# Swapping side chains on a minibinder for an AAA+ ATPase

The target is an AAA+ ATPase domain-containing protein from Spiralia.

Target sequence: MYGDFPHFLIFGPSGSGKKTRITCLLHALYGDGVQSLRIENHEYETPSKKKIEITTIGSNFHIQVNPSDVGIYDRVVIQELIKTIAQTRQINSTEQRSFKVIVIVEVDKLTREAQHGLRRTMEKYVSSCRLILCCNSTSRVIPAIRSRCLAIRVAAPTIDEVC

Starting minibinder: HYEGMTKKELIDEALELVIDIQKAINGGDANLSAEEISGNREMLSEMSKEALINLIFILEPYLPEVRQ

Modelled complex:
């Protein structure tokens, strides 16, 4: 049995190293097993019977996705992917965590509709998964998401002071 | 240990860890904005003591990870 923890929001300018810092967090959560990565294709169907394909990368403990890859269908991907993952049974945890972590990159490029869907999904599946959200700027992220996340800023690299 | 700390003390501990993590990520001199600190504190204040303790147990190993 283990306790609750918050979602994370990692933000900062392009090229600042956000993905590296997310990898560090995953490693702190689950250890070396998060480094065994595989790429998977997933196919989802909209209520109107349109098929949507998305590629994810992940480990036994996490899945990383970029919903902006599917353009205007980003809400559908958010809802169906998280629902599918939350409904799949837990895999073994290595750090006393049974949650599956979903890394969502470019959340500042999501439509407002997709962000509201994400907020509702975060509430509905809180016991089954946790999110690590990644963006360049929080100004385009709705307050309802920001208020549920521990924010960590990654600044652009500075000039070495020792020169 | 942490179970003997007040909720306020746990929030302060978590924020201190976030600040240290920010410094490690950003080269030692980066400061959080007042808005960022206030937002994190407000989010933490909504958490239970148990959730705060669990967060601290995540942040403690995260700090050395980012220092490397």
């Amino acid at each position: 049995m283990y306790g609750d923890f918050p979602h994370f929001l990692i933000f900062g300018p392009s090229g600042s190293g956000k993905k590296t810092r997310i990898t560090c967090l995953l490693h702190a959560l689950y250890g070396d097993g998060v480094q065994s990565l595989r790429i998977e294709n997933h196919e989802y169907e909209t209520p109107s019977k349109k098929k949507i394909e998305i590629t994810t990368i992940g480990s036994n403990f996490h899945i990383q996705v970029n919903p902006s890859d599917v353009g205007i269908y980003d809400r559908v991907v958010i809802q169906e992917l998280i629902k599918t993952i939350a409904q799949t049974r837990q895999i073994n945890s290595t750090e006393q965590r049974s949650f599956k972590v979903i890394v969502i990159v470019e959340v500042d490029k999501l439509t407002r509709e997709a962000q509201h869907g994400l907020r509702r999904t975060m509430e509905k599946y809180v016991s089954s998964c946790r999110l690590i959200l990644c963006c360049n700027s929080t100004s385009r992220v709705i307050p309802a998401i920001r208020s549920r996340c521990l924010a960590i800023r990654v600044a652009a690299p500075t000039i070495d002071e020792v020169c | 240990h942490y179970e003997g700390m007040t909720k306020k003390e746990l929030i302060d501990e978590a924020l201190e860890l976030v600040i240290d993590i920010q410094k490690a990520i950003n080269g030692g001199d980066a400061n959080l904005s007042a808005e960022e600190i206030s937002g994190n504190r407000e989010m933490l204040s909504e958490m239970s003591k148990e959730a705060l303790i669990n967060l601290i147990f995540i942040l403690e190993p995260y700090l050395p990870e980012v220092r490397q």

However plausible they look, the structures and binding effects described here are all computed, and none has been measured.

## Round 1: I58A

Q: Does I58A make this minibinder a better binder?

A: No, the prediction is a far worse one, so the starting design stays. In the binder's third helix, I58 rests against target F5 and L29. Alanine reaches only F5, and binder L55 and L59 both lose their packing on target L150, although binder Y62 gains target A28. The likely lesson is that this hydrophobic patch needs more bulk than a methyl group offers.

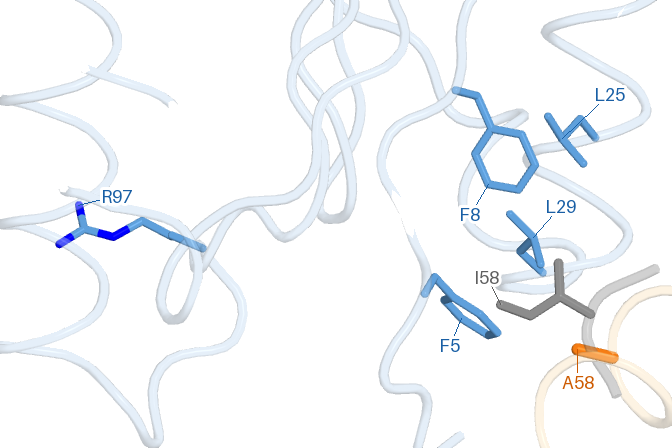
I58A near target F5, F8, L25 and L29, with the old side chain in gray, the new one in orange and target residues in blue. Throughout, dashed lines are the polar contacts of just the one model drawn; the description keeps to bonds found in a majority of the models.

## Round 2: E36D

Q: Should E36D be considered a gain-of-binding variant?

A: Yes, it gains predicted binding and becomes the best design so far. E36, in the binder's second helix, forms a salt bridge with target R153 and lies against both that arginine and target F11. Aspartate keeps the bridge but gives up the packing, and binder Q22 stops packing against R153 too. A shorter acid may hold the charge pair with less flexibility to lose, though the contacts alone don't explain the gain.

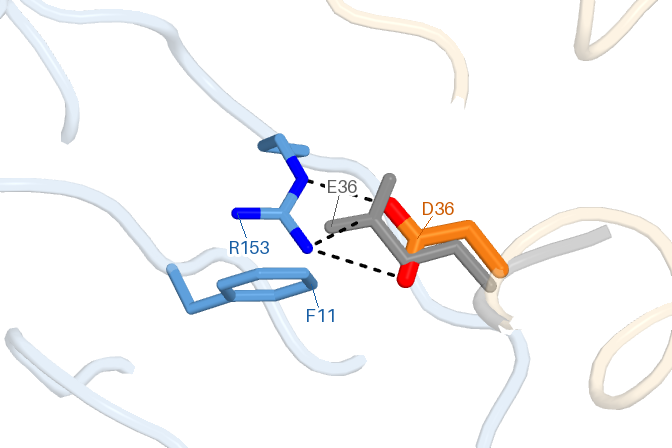
E36D beside target F11 and R153.

## Round 3: L59M

Q: Does L59M cost us anything in binding to the target?

A: Yes, a great deal of predicted binding is lost, and leucine stays. This third-helix residue touches target F8, whereas methionine touches target L150 instead, and binder V66 comes away from target C24. Both side chains are hydrophobic, so shape may be the issue: a long, flexible methionine could fit poorly where a compact, branched leucine sits.

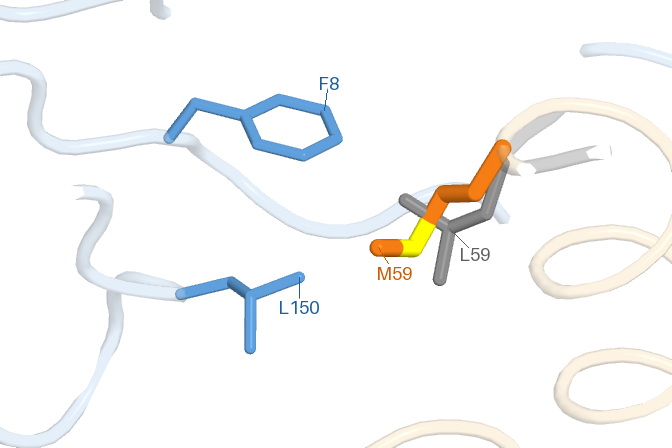
L59M with target F8 and L150.

## Round 4: P61A

Q: Does P61A make for a better binder?

A: Yes, it is predicted to, and it joins E36D in the best design so far. P61 leans on target A28, which alanine only grazes. Elsewhere, binder Q22 packs against target R153 again, binder L44 meets target L150, and binder N54 gains a hydrogen bond to the backbone of target G3. Binder N26 loses its bond to the R153 backbone. Proline strains helices, so replacing it may let the third helix settle more comfortably.

The contacts of binder L59 with target F8 and binder V66 with target C24 also fade here, which suggests that their loss alone does not explain round 3.

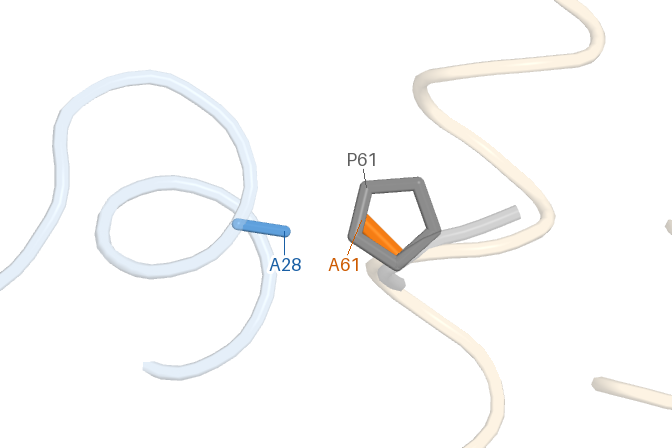
P61A next to target A28.

## Round 5: E46R

Q: Does E46R count as a gain-of-binding variant?

A: No, its computed effect is neutral, and it is not kept. E46, in the binder's second helix, has no lasting contact with the target. Arginine reverses the charge and reaches the backbone of target S147 with a hydrogen bond. That bond may only just repay the cost of pinning down a long side chain and displacing water.

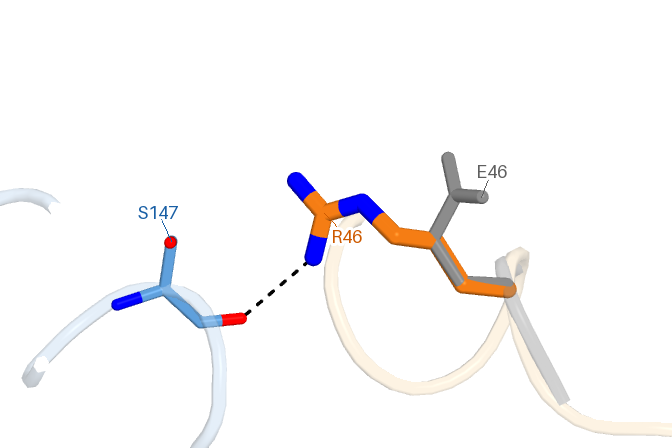
E46R and target S147.

## Round 6: N54G

Q: Does N54G cost us any binding?

A: Yes, predicted binding drops, so asparagine stays. From the third helix, N54 hydrogen-bonds to the backbone of target G3 and D4 and nestles against G3. Glycine has no side chain and keeps no steady hold on this target loop. The missing bonds probably matter, and glycine's tendency to loosen helices may add to the loss.

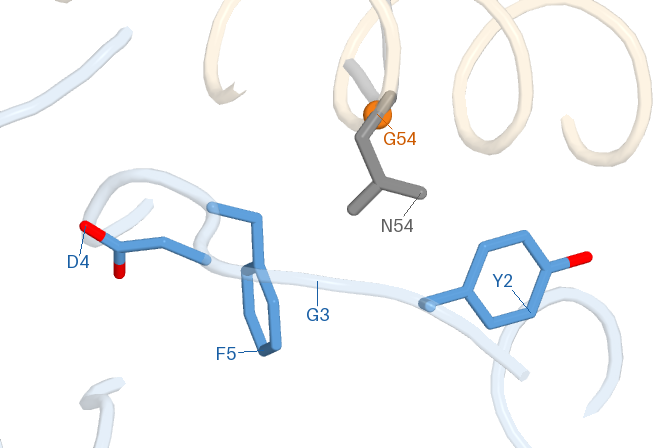
N54G alongside target Y2, G3, D4 and F5.

## Round 7: V66L

Q: Is the binder any better with V66L?

A: No, it is modelled as about the same, and valine stays. Near the end of the third helix, V66 only skims target R21 and C24. The larger leucine packs against both, and the backbone of binder I25 gains a hydrogen bond to R21. Extra contact at this end of the helix seems to be worth little.

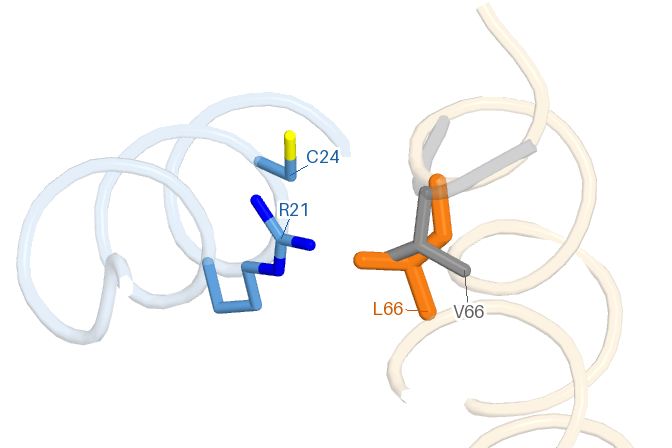
V66L near target R21 and C24.

## Round 8: E9Q

Q: Should we call E9Q a gain-of-binding variant?

A: No, it is neutral in the prediction and is left behind. The swap removes a negative charge from the binder's first helix, at a position where neither glutamate nor glutamine steadily touches the target. With no partner across the interface, that charge appears to matter little.

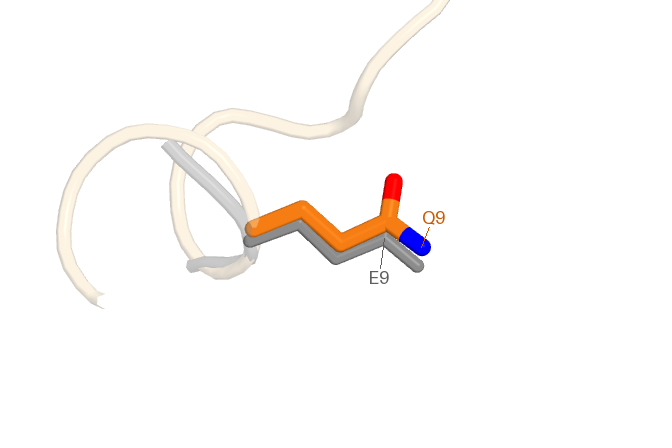
E9Q on the binder, with no target residue close enough to draw.

## Round 9: Y62F

Q: Is there a binding cost to Y62F?

A: No, predicted binding holds, though without a gain tyrosine stays. Y62, in the third helix, sits against target C24 and L25 and hydrogen-bonds to the backbone of target R21. Phenylalanine lacks the hydroxyl and loses the bond, but the ring keeps its packing, and binder A61 now meets target A28. The ring therefore looks more important than the hydroxyl.

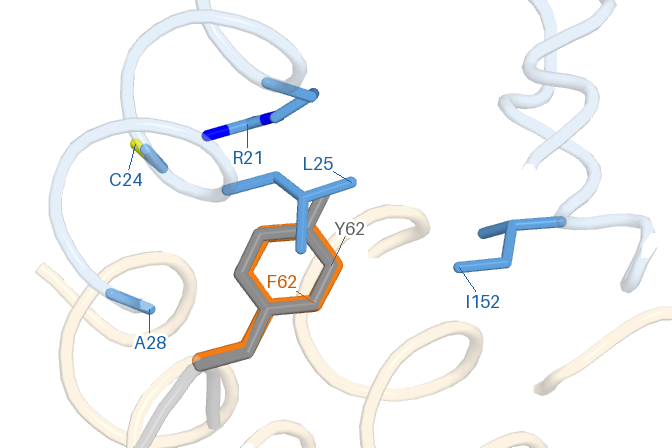
Y62F among target R21, C24, L25, A28 and I152.

## Round 10: Q22E

Q: Does Q22E improve the binder?

A: No, the computed result is much the same, and the swap is dropped. Q22, in the first helix, lies against target R153 and hydrogen-bonds to its backbone. Glutamate keeps the bond without the packing, while binder N26 regains its own bond to that backbone. An acid beside an arginine sounds attractive, but no new salt bridge appears, which may be why the charge adds nothing.

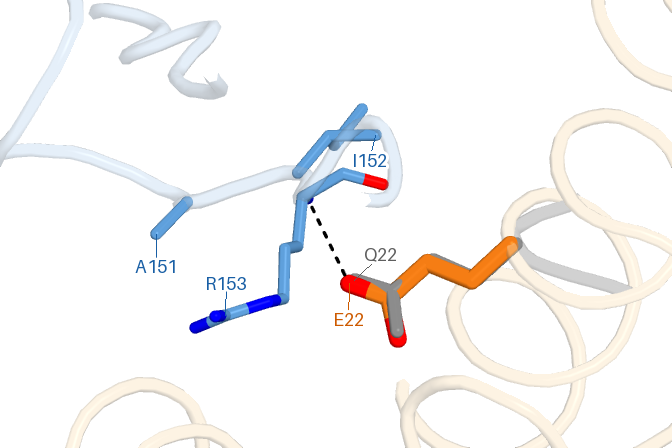
Q22E beside target A151, I152 and R153.

## Round 11: S33T

Q: Is S33T a gain-of-binding variant?

A: No, its predicted effect is neutral, so serine remains. S33 sits in the loop between the binder's first two helices and just brushes target R153. Threonine adds a methyl group yet makes the same glancing contact, so there is apparently little for that group to bury against.

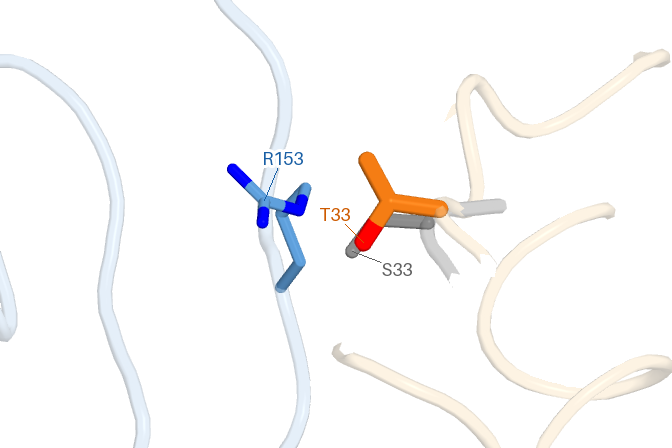
S33T with target R153.

## Round 12: I19L

Q: Do we give up any binding with I19L?

A: No, binding is expected to hold, but the swap is not carried forward. Neither isomer makes steady contact with the target from this first-helix position. Elsewhere, binder N26 picks up a hydrogen bond to the backbone of target R153, while binder D36 loses its salt bridge to that residue. These changes may offset each other, or the bridge may be less important than it looks.

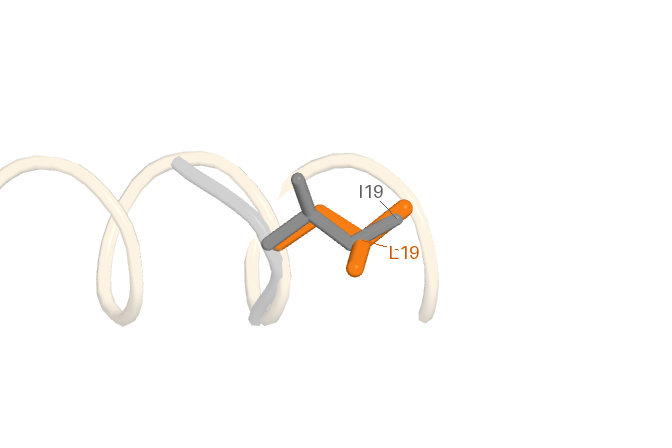
I19L, with no target residue near enough to be shown.

## Round 13: F57L

Q: Does F57L give us a better binder?

A: No, it is predicted to be no different, and phenylalanine stays. F57 is next to I58 in the binder's third helix, but neither it nor leucine holds a contact with the target. Successive residues point about 100 degrees apart around a helix, which probably explains how neighbours can have such different roles.

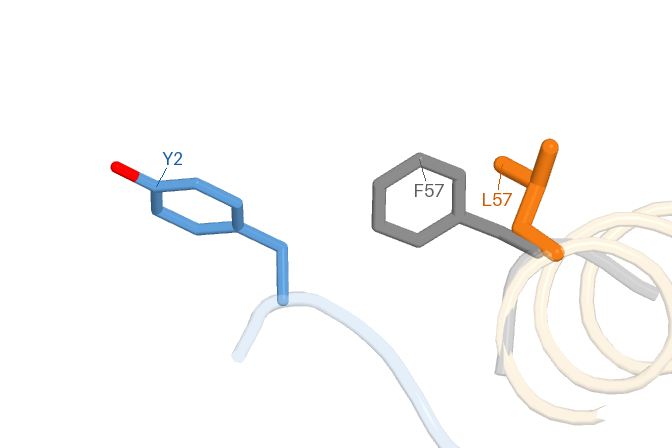
F57L near target Y2.

## Round 14: L59R

Q: Should L59R be considered a gain-of-binding variant?

A: No, it loses heavily in predicted binding and is discarded. In the best design so far, this third-helix leucine only lightly touches target L150. With arginine, the binder cannot be placed reliably on the target, so there are no new contacts to interpret. A charge is probably unwelcome beside hydrophobic target F8 and L150. Since methionine also fares badly, the position may need leucine's shape, perhaps partly to support the binder's own fold.

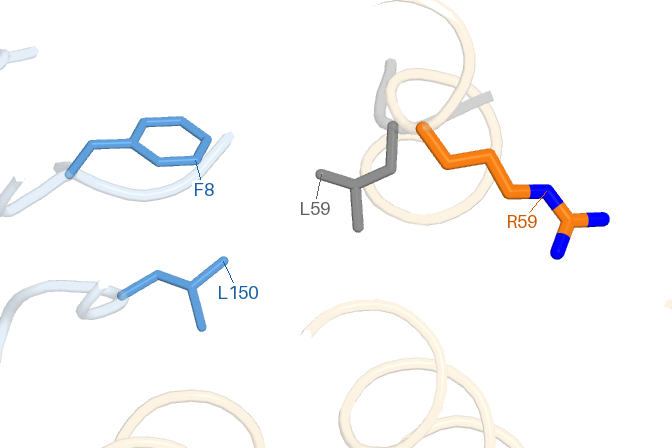
L59R with target F8 and L150.

## Round 15: N31Q

Q: Does N31Q cost anything at the target?

A: No, computed binding holds level, and the best design so far is unchanged. Binder loop residue N31 grazes target R153 and A155, while the longer glutamine grazes only R153. Binder N26 again recovers its hydrogen bond to the R153 backbone, and as in rounds 10 and 12, no improvement comes with it.

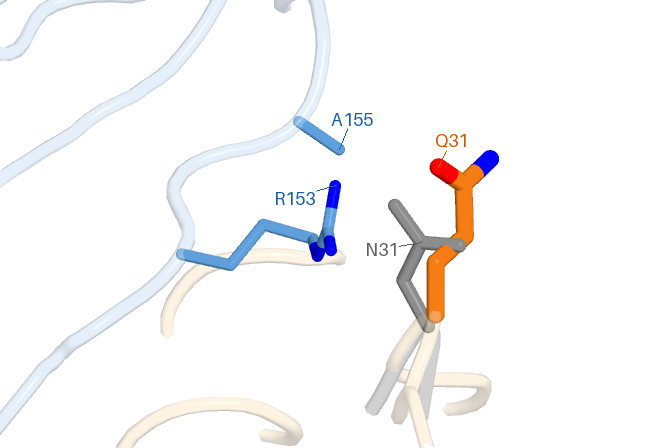
N31Q near target R153 and A155.

## Round 16: F57Q

Q: Does F57Q make this a better binder?

A: No, the prediction hardly moves, and the swap is set aside. Glutamine makes faint contact with target M1, where phenylalanine has no steady partner. Aromatic, aliphatic and polar side chains all fare alike at this third-helix position, suggesting that it contributes little to the interface.

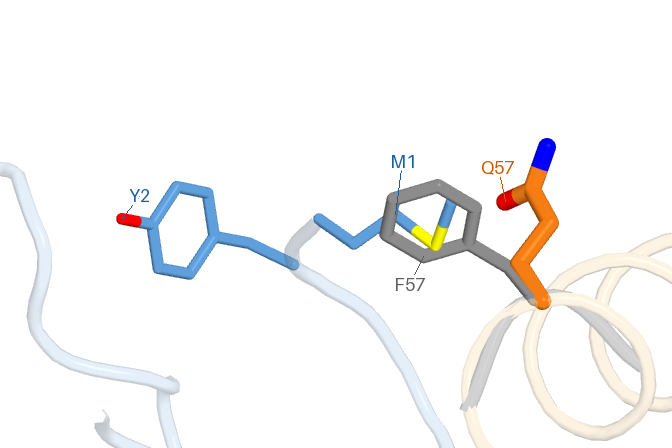
F57Q beside target M1 and Y2.

## Round 17: N31P

Q: Does N31P qualify as a gain-of-binding variant?

A: No, it is modelled as neutral, so asparagine stays. Proline gives up the light contacts with target R153 and A155 and restricts the backbone of the binder's loop. Together with N31Q, this suggests that those contacts are dispensable and that the loop accepts quite different residues here.

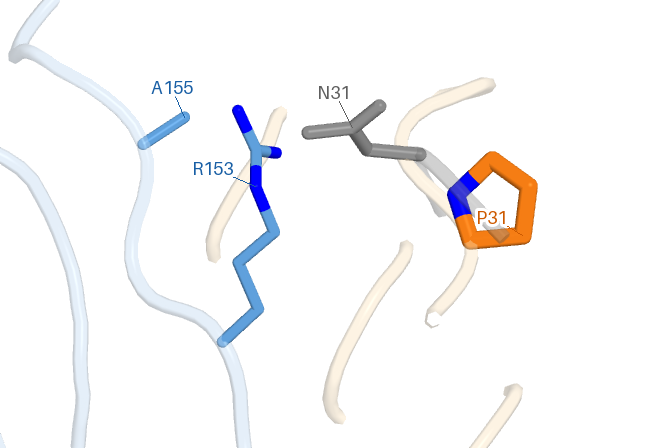
N31P with target R153 and A155.

## Round 18: M43V

Q: Does M43V cost us anything in binding?

A: No, predicted binding holds, but with nothing gained methionine stays. From the second helix, M43 spreads across target P6, R148, C149 and L150. The shorter valine keeps only R148 and C149. The loss may be tolerated because other binder residues cover the same ground: M47 and L55 touch target P6, and V18, N40, L44 and L55 touch target L150.

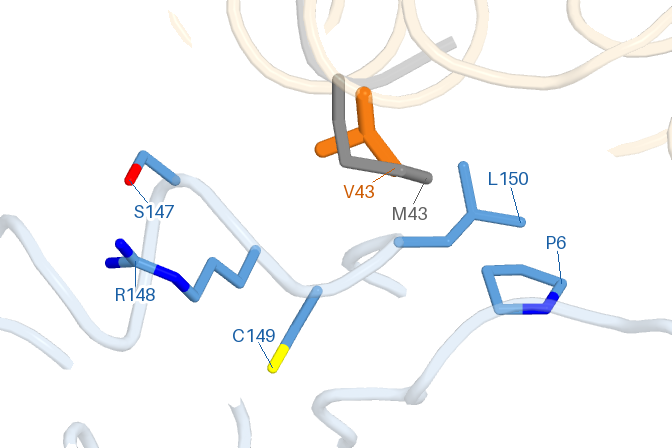
M43V among target P6, S147, R148, C149 and L150.

## What this target wants from a binder

The best design overall is E36D+P61A, which is predicted to bind better than the start and has a confidently modelled interface.

Final sequence: HYEGMTKKELIDEALELVIDIQKAINGGDANLSAEDISGNREMLSEMSKEALINLIFILEAYLPEVRQ

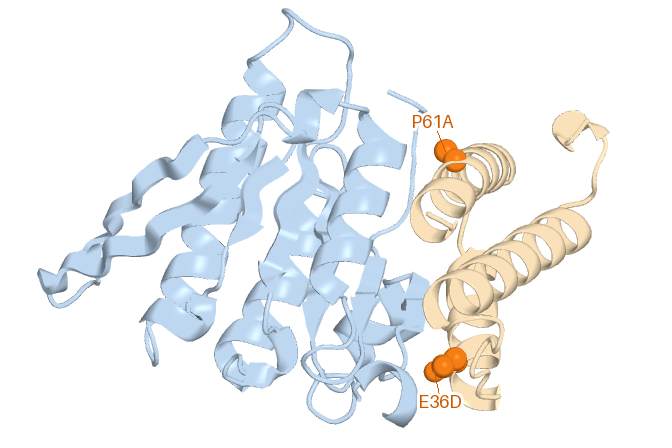
The whole final complex, with the target in pale blue, the binder in pale orange and the side chains of E36D+P61A as orange spheres.

The predictions favor a hydrophobic binder face over target F5, P6, F8, L29 and L150, built from V18, M43, L44, M47, L55 and I58. They favor a bulky hydrophobic side chain at binder position 58 and leucine at 59, despite its light contact, while 43 tolerates the smaller valine. Against target C24 and L25, either tyrosine or phenylalanine serves at binder position 62.

Around that face, the modelled binder grips the target's backbone with amide side chains: Q22 bonds to target R153, N26 to A155, N40 to A151, and N54 to G3 and D4. Glutamate can stand in at 22, and 26 and 40 are untested. The predictions also prefer aspartate to glutamate at binder position 36, opposite target R153, and helix-friendly alanine to proline at 61.

The swaps to avoid, by these predictions, are alanine at 58, methionine or arginine at 59, and glycine at 54. Those tried at binder positions 9, 19, 31, 33, 46, 57 and 66 leave expected binding about where it is, even when they add a contact.